Interviewer: How does a nanobody grip a mostly helical patch where leucines, alanines and a methionine lie beside a charged arginine? That is the problem at this site on bacterial nucleoside 2-deoxyribosyltransferase.

The target sequence is: MKRVIYIAGPMTGIEHFNRPAFHAKAQELEKQGWIVINPATLPLGLRQEQYMDICLAMVRSADYVVMLDGWEQSTGANAEYALAISLGHTIYDESMRLLLPYQVQVIAA

The starting nanobody is: QLQLVESGGGLVQAGGSMRLSCAASRNIDNSYLGWHRQAPGKQRELVAKIRGGSTDYADSVKGRFTISRDNTKNTVYLQMNSLKVEDTAVYYCAAFDLSDLKAYWGQGTQVTVSS

Computed backbone of the complex, before any changes:
């Protein structure tokens, strides 16, 4: 019924930890009627492990995930993507196109 | 590295039952565990997931399928009852390991439900 979406994307190594991009996307999604879980609302100054603990819980609490451009280069965003796949979330790219799950990796016998 | 191996698939008549098993190569206590399936020409979809004592199911299988685990055997199971032709798919075991923050997938096992 209600549609809850988490915003994932690169933060480390970008000016202002890329928070303006997260807030802009959150505003866009809120205007479209989404309930948005935005990790950029977390306080600055936490350790990376603390951010990951909180953000993985945020992913678990959502039904949808949107991956901001550049997420493929972010270790944190990749972990969030992998969890979202494992939990069966619907995942969009930044343009709100479906990100189809990658093919199941073939494990050598 | 975590390896997952599914077994128990095969041919079954509609209305029948089947139990799938997924053996993990190491401890999976700190993992999100689940079964996914992919029917021909369709996207892979979550069927059931389990973490701790909490389970959840796709609407299409609620009341018919049961996910469970045996911590002493590092194994997760999917009991499938009242099978329908629409349940025909390759079933994959998946784990997201909180220890290394990585997802792992099995090779899949075919389930074919004939009318």
């Amino acid at each position: 019924m209600k549609r809850v979406i988490y915003i994932a994307g690169p933060m480390t190594g970008i000016e202002h930890f890329n928070r303006p991009a997260f807030h802009a996307k959150a505003q866009e999604l809120e205007k479209q009627g989404w309930i948005v879980i935005n990790p950029a609302t977390l306080p600055l100054g936490l350790r990376q492990e603390q951010y990951m603990d909180i953000c993985l819980a945020m992913v678990r609490s959502a039904d949808y995930v949107v991956m901001l451009d550049g997420w493929e280069q972010s270790t944190g965003a990749n972990a969030e993507y992998a969890l979202a796949i494992s939990l069966g979330h619907t995942i969009y790219d930044e343009s709100m196109r479906l990100l189809l799950p990658y093919q199941v990796q073939v494990i050598a016998a | 590295q975590l390896q997952l191996v599914e077994s128990g698939g095969g041919l079954v008549q509609a209305g029948g039952s089947m139990r799938l098993s997924c053996a993990a190569s190491r401890n999976i206590d700190n993992s999100y565990l689940g079964w996914h399936r992919q029917a021909p020409g369709k996207q892979r979809e979550l069927v059931a997931k389990i973490r701790g004592g909490s389970t959840d199911y796709a609407d299409s299988v609620k009341g018919r399928f049961t996910i469970s685990r045996d911590n002493t055997k590092n194994t997760v199971y999917l009991q499938m009852n009242s099978l329908k032709v629409e349940d025909t798919a390759v079933y994959y075991c998946a784990a997201f390991d909180l220890s290394d923050l990585k997802a792992y997938w099995g090779q899949g096992t075919q389930v074919t439900v004939s009318s």

Designer: It has to cover greasy surface while accommodating a charge that is costly to bury. The structures and binding effects here are all predictions, and they may be mistaken. Numbering runs sequentially along each chain, with no antibody scheme.

At the start, binder Y32 in CDR1 meets target R60, L83 and L87. In CDR3, F96 lies against target A82 and L83, and L101 against target M52 and L56. Binder H36 and K49 hydrogen-bond to the target backbone at S86 and L87, respectively. Each trial makes one substitution in the incumbent, the best binder so far, and is judged against it.

Interviewer: What does Y32D do?

Designer: Predicted binding is much stronger. The tyrosine hydrogen-bonds to target R60, whereas aspartate forms a salt bridge with it and still touches target L83 and L87. Pairing opposite charges plausibly drives the gain, though other contacts shift too: binder R51 now reaches target R60, and binder K49 loses its backbone hydrogen bond. This design becomes the incumbent.

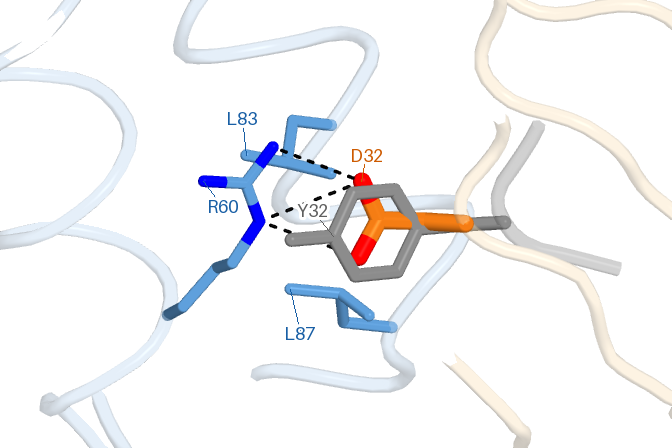
Y32D beside target R60, L83 and L87, with the old side chain gray, the new one orange and target residues blue. Dashes in these pictures mark polar contacts in a single prediction; the text follows the consensus of the predictions, so the two can differ.

Interviewer: And A103P, in CDR3?

Designer: The predicted effect is negative. Proline touches target A82 just as alanine does, but binder F96, L101 and W105 lose contact with target L56, A79 and I85, respectively. Its rigid ring may bend the loop away from the helices, so A103 stays.

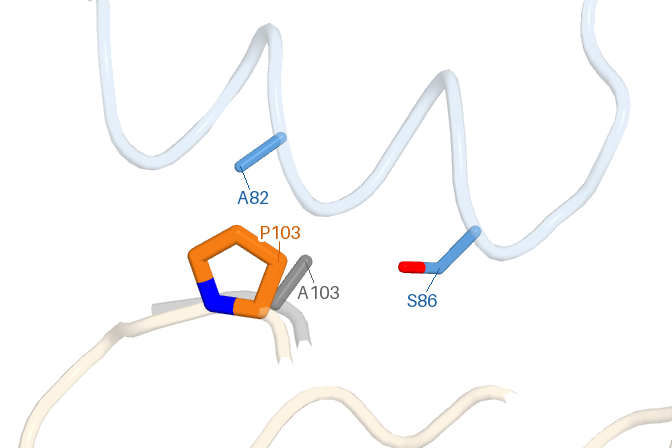
A103P with target A82 and S86.

Interviewer: What about R51N in CDR2?

Designer: It is expected to reduce affinity. Binder R51 rests against target R60 despite their like charges, while the shorter asparagine only grazes it, and binder D32 loses contact with target L87. The packing of the long side chain seems to outweigh the repulsion.

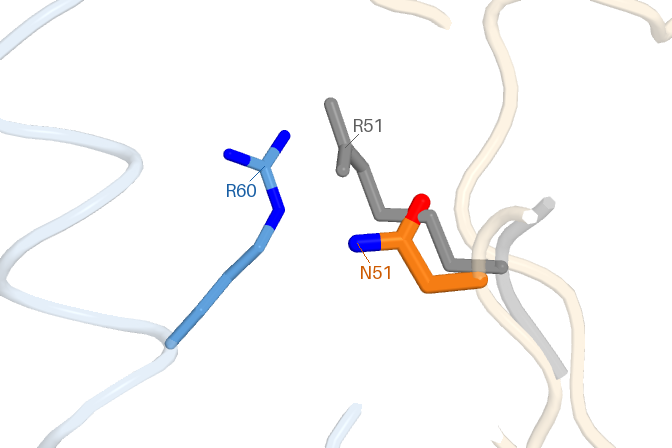
R51N next to target R60.

Interviewer: How does L101M fare?

Designer: Predicted binding is essentially unchanged. In the incumbent, leucine touches target M52 and A79; methionine keeps the first and trades the second for target L56. Either hydrophobic side chain appears to suit this patch, and the incumbent keeps its leucine.

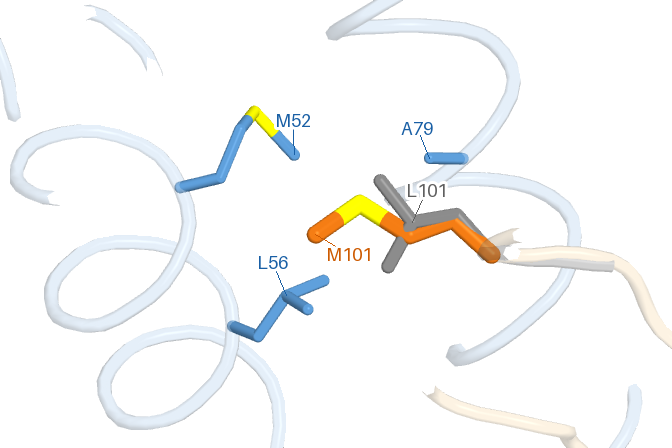
L101M among target M52, L56 and A79.

Interviewer: What happens with F96D in the same loop?

Designer: It is predicted to diminish binding sharply. The phenylalanine spans target L56, A79, A82 and L83, and with aspartate there is no reliable bound arrangement. A charge probably pays heavily for leaving water to sit on such nonpolar surface.

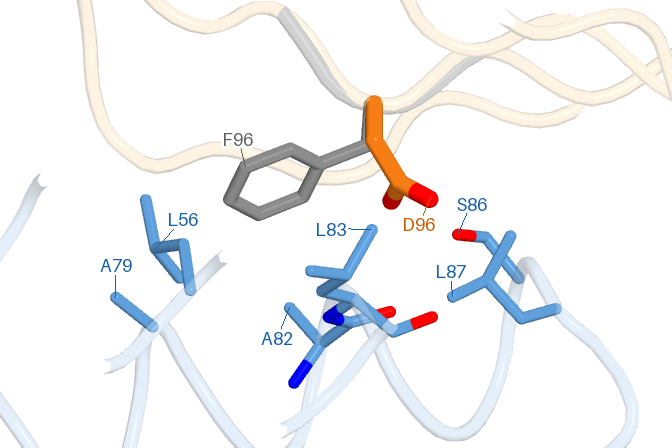
F96D laid onto the incumbent's pose, with target L56, A79, A82, L83, S86 and L87.

Interviewer: And K49F, in CDR2?

Designer: Predicted binding is far weaker. Lysine only brushes target L87 in the incumbent, yet the phenylalanine variant cannot be placed with confidence. That slight contact does not explain the loss; the bulk of the ring or the missing charge might.

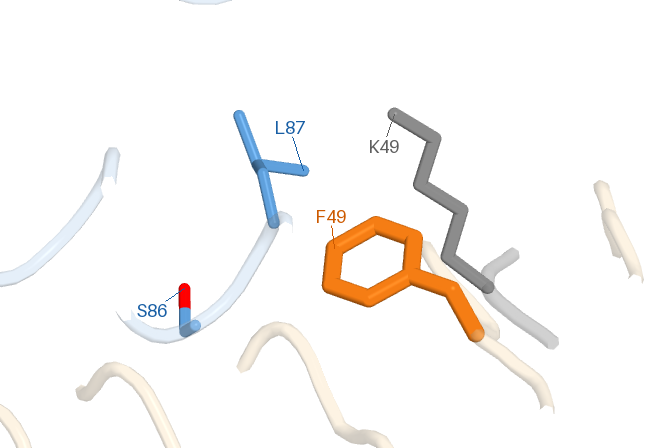
K49F near target S86 and L87.

Interviewer: What does F96Q give?

Designer: A strongly negative predicted effect. Glutamine is neutral, but it still puts a polar group where the ring covers the target's leucines and alanines, and no convincing complex emerges. The trouble at this position therefore seems to go beyond charge.

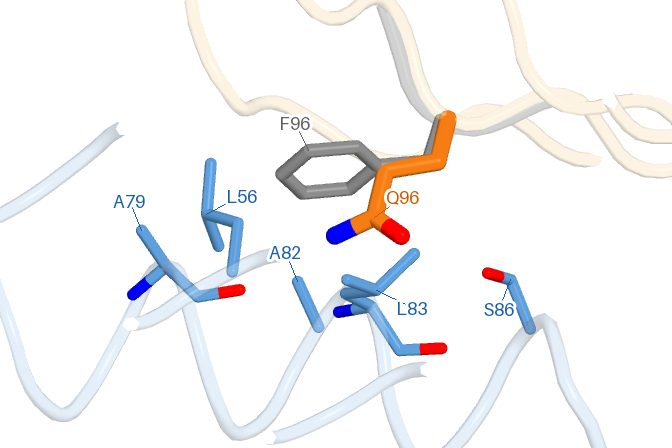
F96Q overlaid on the incumbent's pose, with target L56, A79, A82, L83 and S86.

Interviewer: How about G53D in CDR2?

Designer: The predicted effect is about neutral. Neither glycine nor aspartate makes lasting contact with the target, which may be why the swap is tolerated. Binder K49 picks up contact with target L87, but the substitution is not carried forward.

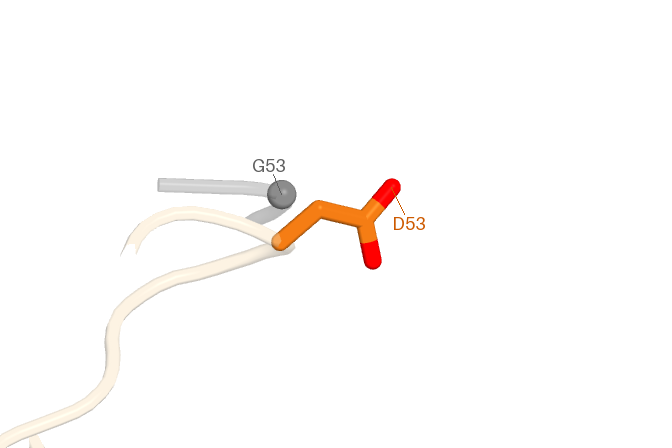
G53D, with no target residue close enough to be drawn.

Interviewer: And K102I in CDR3?

Designer: It is expected to reduce affinity greatly. Neither side chain touches the target consistently, so the contacts offer no explanation. An effect on the shape or charge of the loop is possible, but that is a guess.

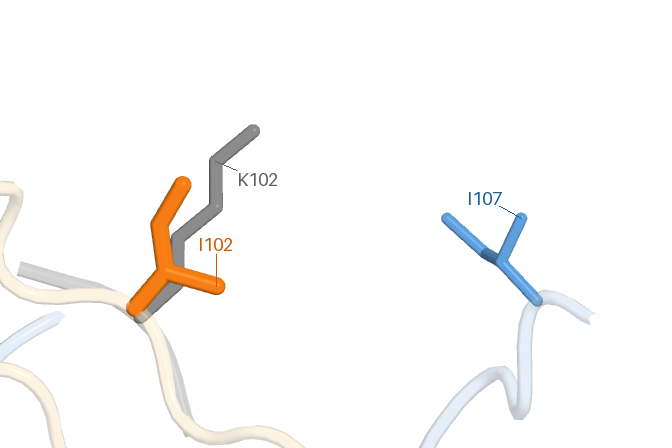
K102I with target I107.

Interviewer: What comes of F96H?

Designer: Predicted binding is much weaker. Histidine offers a flat ring for the patch around target A82 and L83, yet the variant has no dependable pose. Its ring is smaller and more polar than that of phenylalanine, which suggests that aromatic character alone is insufficient.

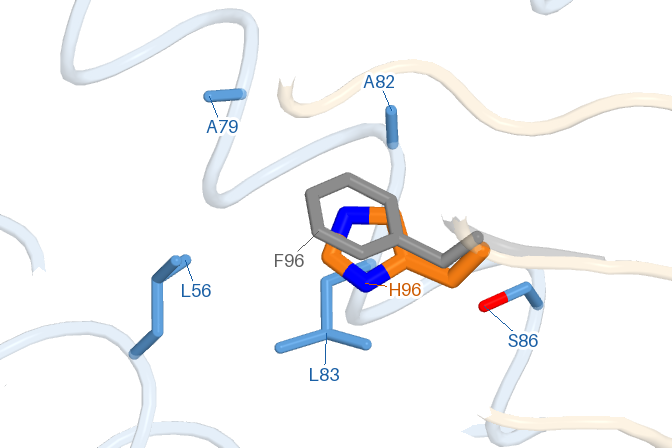
F96H placed on the incumbent's pose, with target L56, A79, A82, L83 and S86.

Interviewer: What about L101G?

Designer: This substitution is predicted to diminish binding severely. Glycine removes the side chain that covers target M52 and A79, and the docking becomes uncertain. Since methionine is tolerated, the position seems to need hydrophobic bulk, though glycine may also loosen the loop.

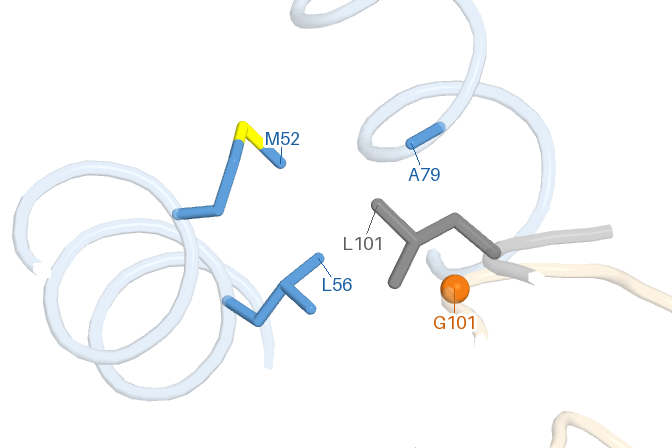
L101G beside target M52, L56 and A79.

Interviewer: How does K102L compare with the incumbent?

Designer: Its predicted effect is strongly negative. The lysine has no stable partner on the target, yet with leucine the complex cannot be modelled confidently. Both hydrophobic replacements do badly, so K102 may matter in some indirect way.

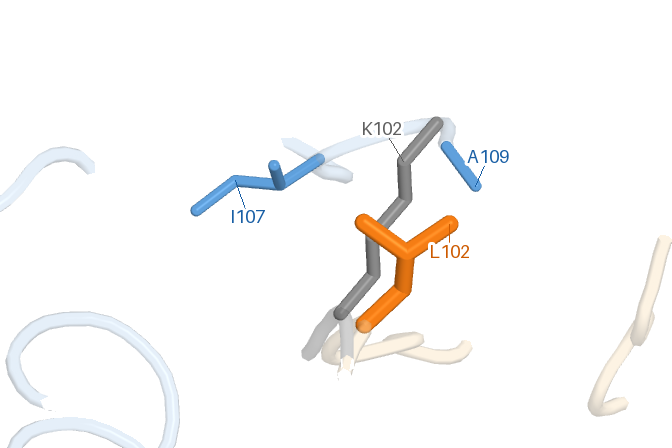
K102L with target I107 and A109.

Interviewer: And F96L?

Designer: Far weaker predicted binding. Leucine is hydrophobic, but it yields no trustworthy fit where phenylalanine bridges target L56 and the helix bearing L83. Together with aspartate, glutamine and histidine, it suggests a need for a side chain that is at once large, flat and nonpolar.

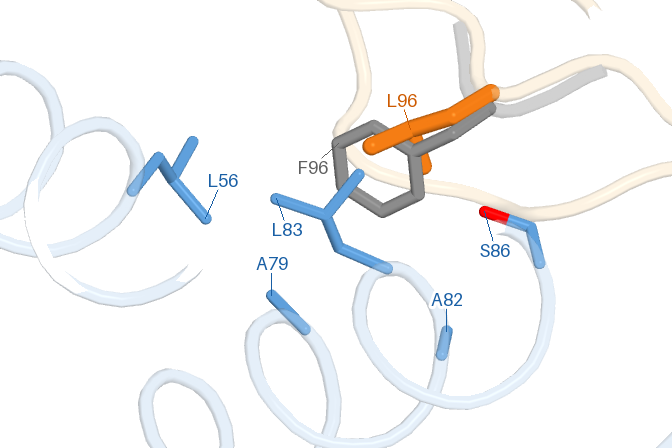
F96L laid onto the incumbent's pose, with target L56, A79, A82, L83 and S86.

Interviewer: What does L98Y do in CDR3?

Designer: It is expected to enhance affinity. Leucine only skims target L56 and R60, while tyrosine lies against both, reaches target L83 and hydrogen-bonds to the arginine. A ring with a polar tip seems well suited to this border between greasy and charged surface.

Binder K49 also regains its hydrogen bond to the backbone of target L87. In exchange, binder D32 loses its salt bridge and packing with target R60, and binder L101 leaves target A79. The new incumbent carries Y32D and L98Y.

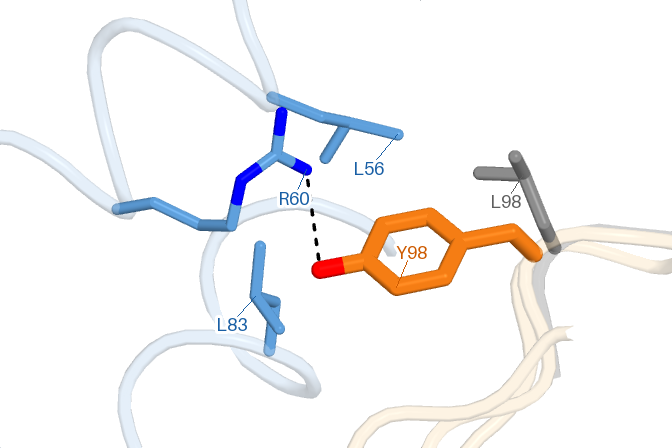
L98Y with target L56, R60 and L83.

Interviewer: On that incumbent, what about A95S?

Designer: Predicted binding stays about level. Alanine and serine alike make only glancing contact with target S86 from the base of CDR3, so the hydroxyl apparently finds little to do. A95 is retained.

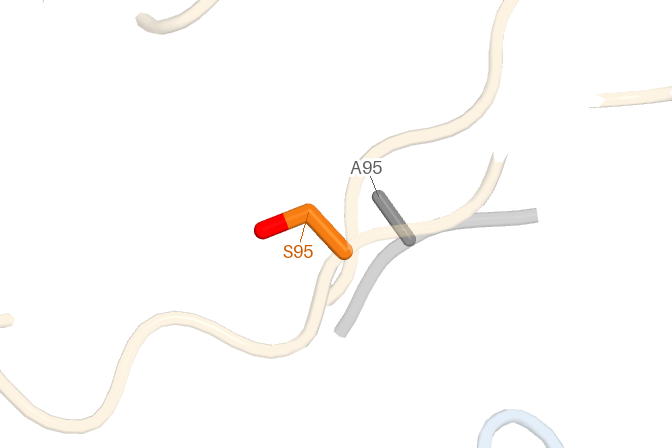
A95S, with no target residue near enough to be shown.

Interviewer: How does F96L behave with Y98 present?

Designer: It is again predicted to diminish binding greatly. Phenylalanine here covers target L56, A82 and L83, and the leucine variant has no credible placement. The nearby tyrosine does not seem able to stand in for the lost ring.

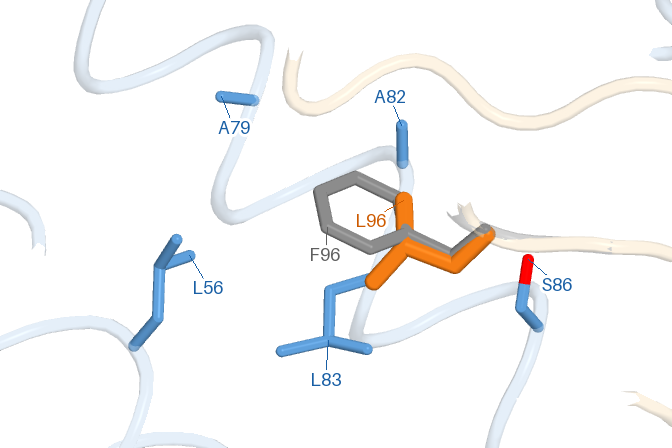
F96L overlaid on the pose of the Y98 incumbent, with target L56, A79, A82, L83 and S86.

Interviewer: And R51N in this background?

Designer: Predicted binding is weaker, as before. Arginine packing against target R60 gives way to a faint touch from asparagine. No other contact is lost this time, which supports the idea that the reach of the arginine is useful in itself.

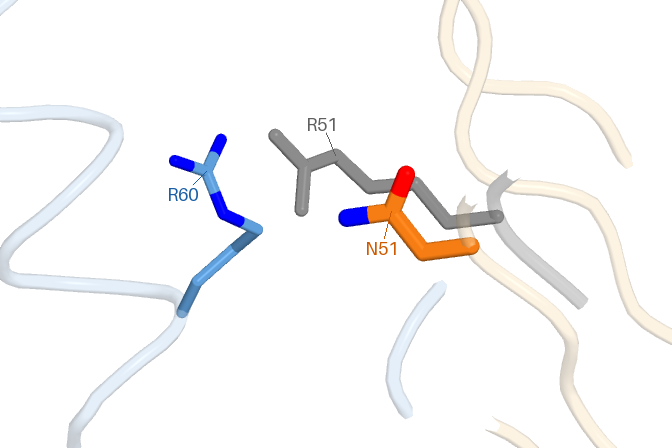
R51N in the Y98 incumbent, beside target R60.

Interviewer: What is the effect of K49M?

Designer: The predicted effect is strongly negative. Methionine still touches target L87 but cannot donate the hydrogen bond that lysine makes to its backbone. Binder D32 and L46 also lose that leucine, although binder R51 gains a hydrogen bond to the backbone of target R60. With phenylalanine also disfavored, the charged amine may be what matters, but its hydrogen bond cannot be the whole story, since the earlier incumbent lacks it.

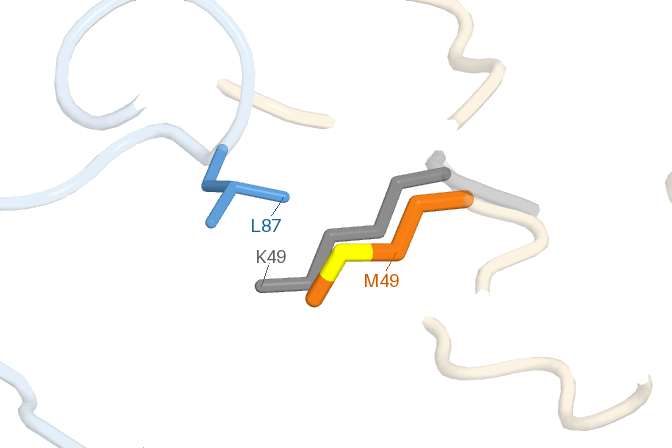
K49M next to target L87.

Interviewer: And A103F?

Designer: It is expected to reduce affinity by a wide margin. Phenylalanine extends the alanine's contact with target A82 to target I85 and S86, and binder L101 regains target A79. However, binder F96 loses target L56, and binder D32 and L46 lose target L87. The ring may wedge the surfaces apart, gaining local contact at the expense of the overall fit.

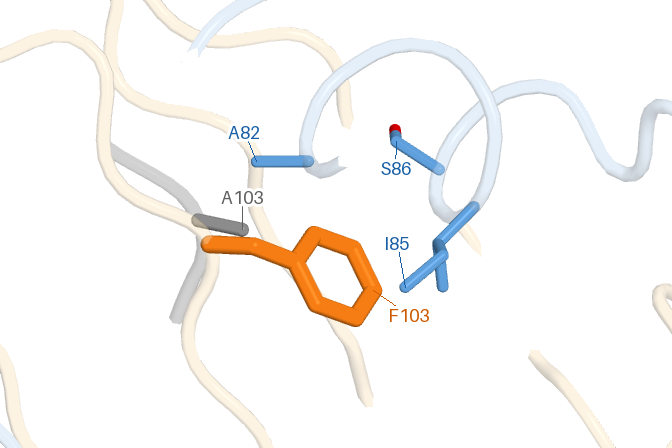
A103F with target A82, I85 and S86.

Interviewer: Which design is best overall?

Designer: The one carrying Y32D and L98Y. Its predicted binding is much stronger than that of the starting nanobody, and its interface is modelled with confidence.

Its sequence is: QLQLVESGGGLVQAGGSMRLSCAASRNIDNSDLGWHRQAPGKQRELVAKIRGGSTDYADSVKGRFTISRDNTKNTVYLQMNSLKVEDTAVYYCAAFDYSDLKAYWGQGTQVTVSS

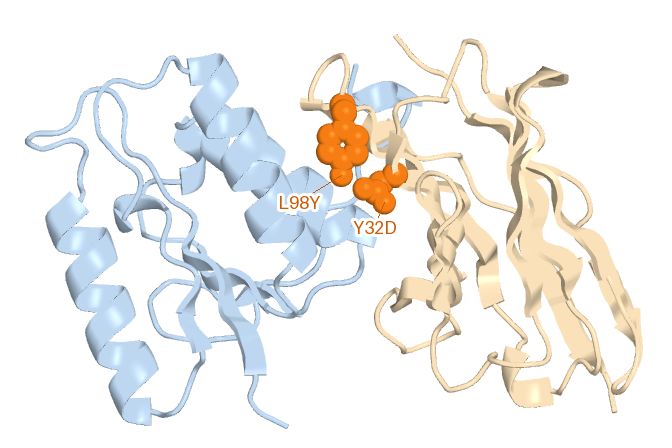
The whole final complex, with the target pale blue, the binder pale orange and the side chains from Y32D and L98Y as orange spheres.

Interviewer: So what does this target want from a binder?

Designer: The predictions favor a closely fitted hydrophobic CDR3: phenylalanine at 96 over target L56, A82 and L83, leucine or methionine at 101 against target M52, and a small alanine at 103 against target A82. Around target R60, they favor tyrosine at 98 for packing and a hydrogen bond, and the long arginine at 51. They also prefer aspartate to tyrosine at 32, although in the final design it touches target L83 and L87 without a salt bridge. Binder K49 and H36 hold the target backbone at L87 and S86, while binder L46 and W105 cover target L87 and I85; of those four, only K49 is tested by substitution.

They disfavor smaller or polar residues at binder position 96, glycine at 101, proline or a bulky ring at 103, asparagine at 51, and hydrophobic replacements for the lysines at 49 and 102. Even on this greasy site, added hydrophobic contact seems to help only when the rest of the interface can still fit around it.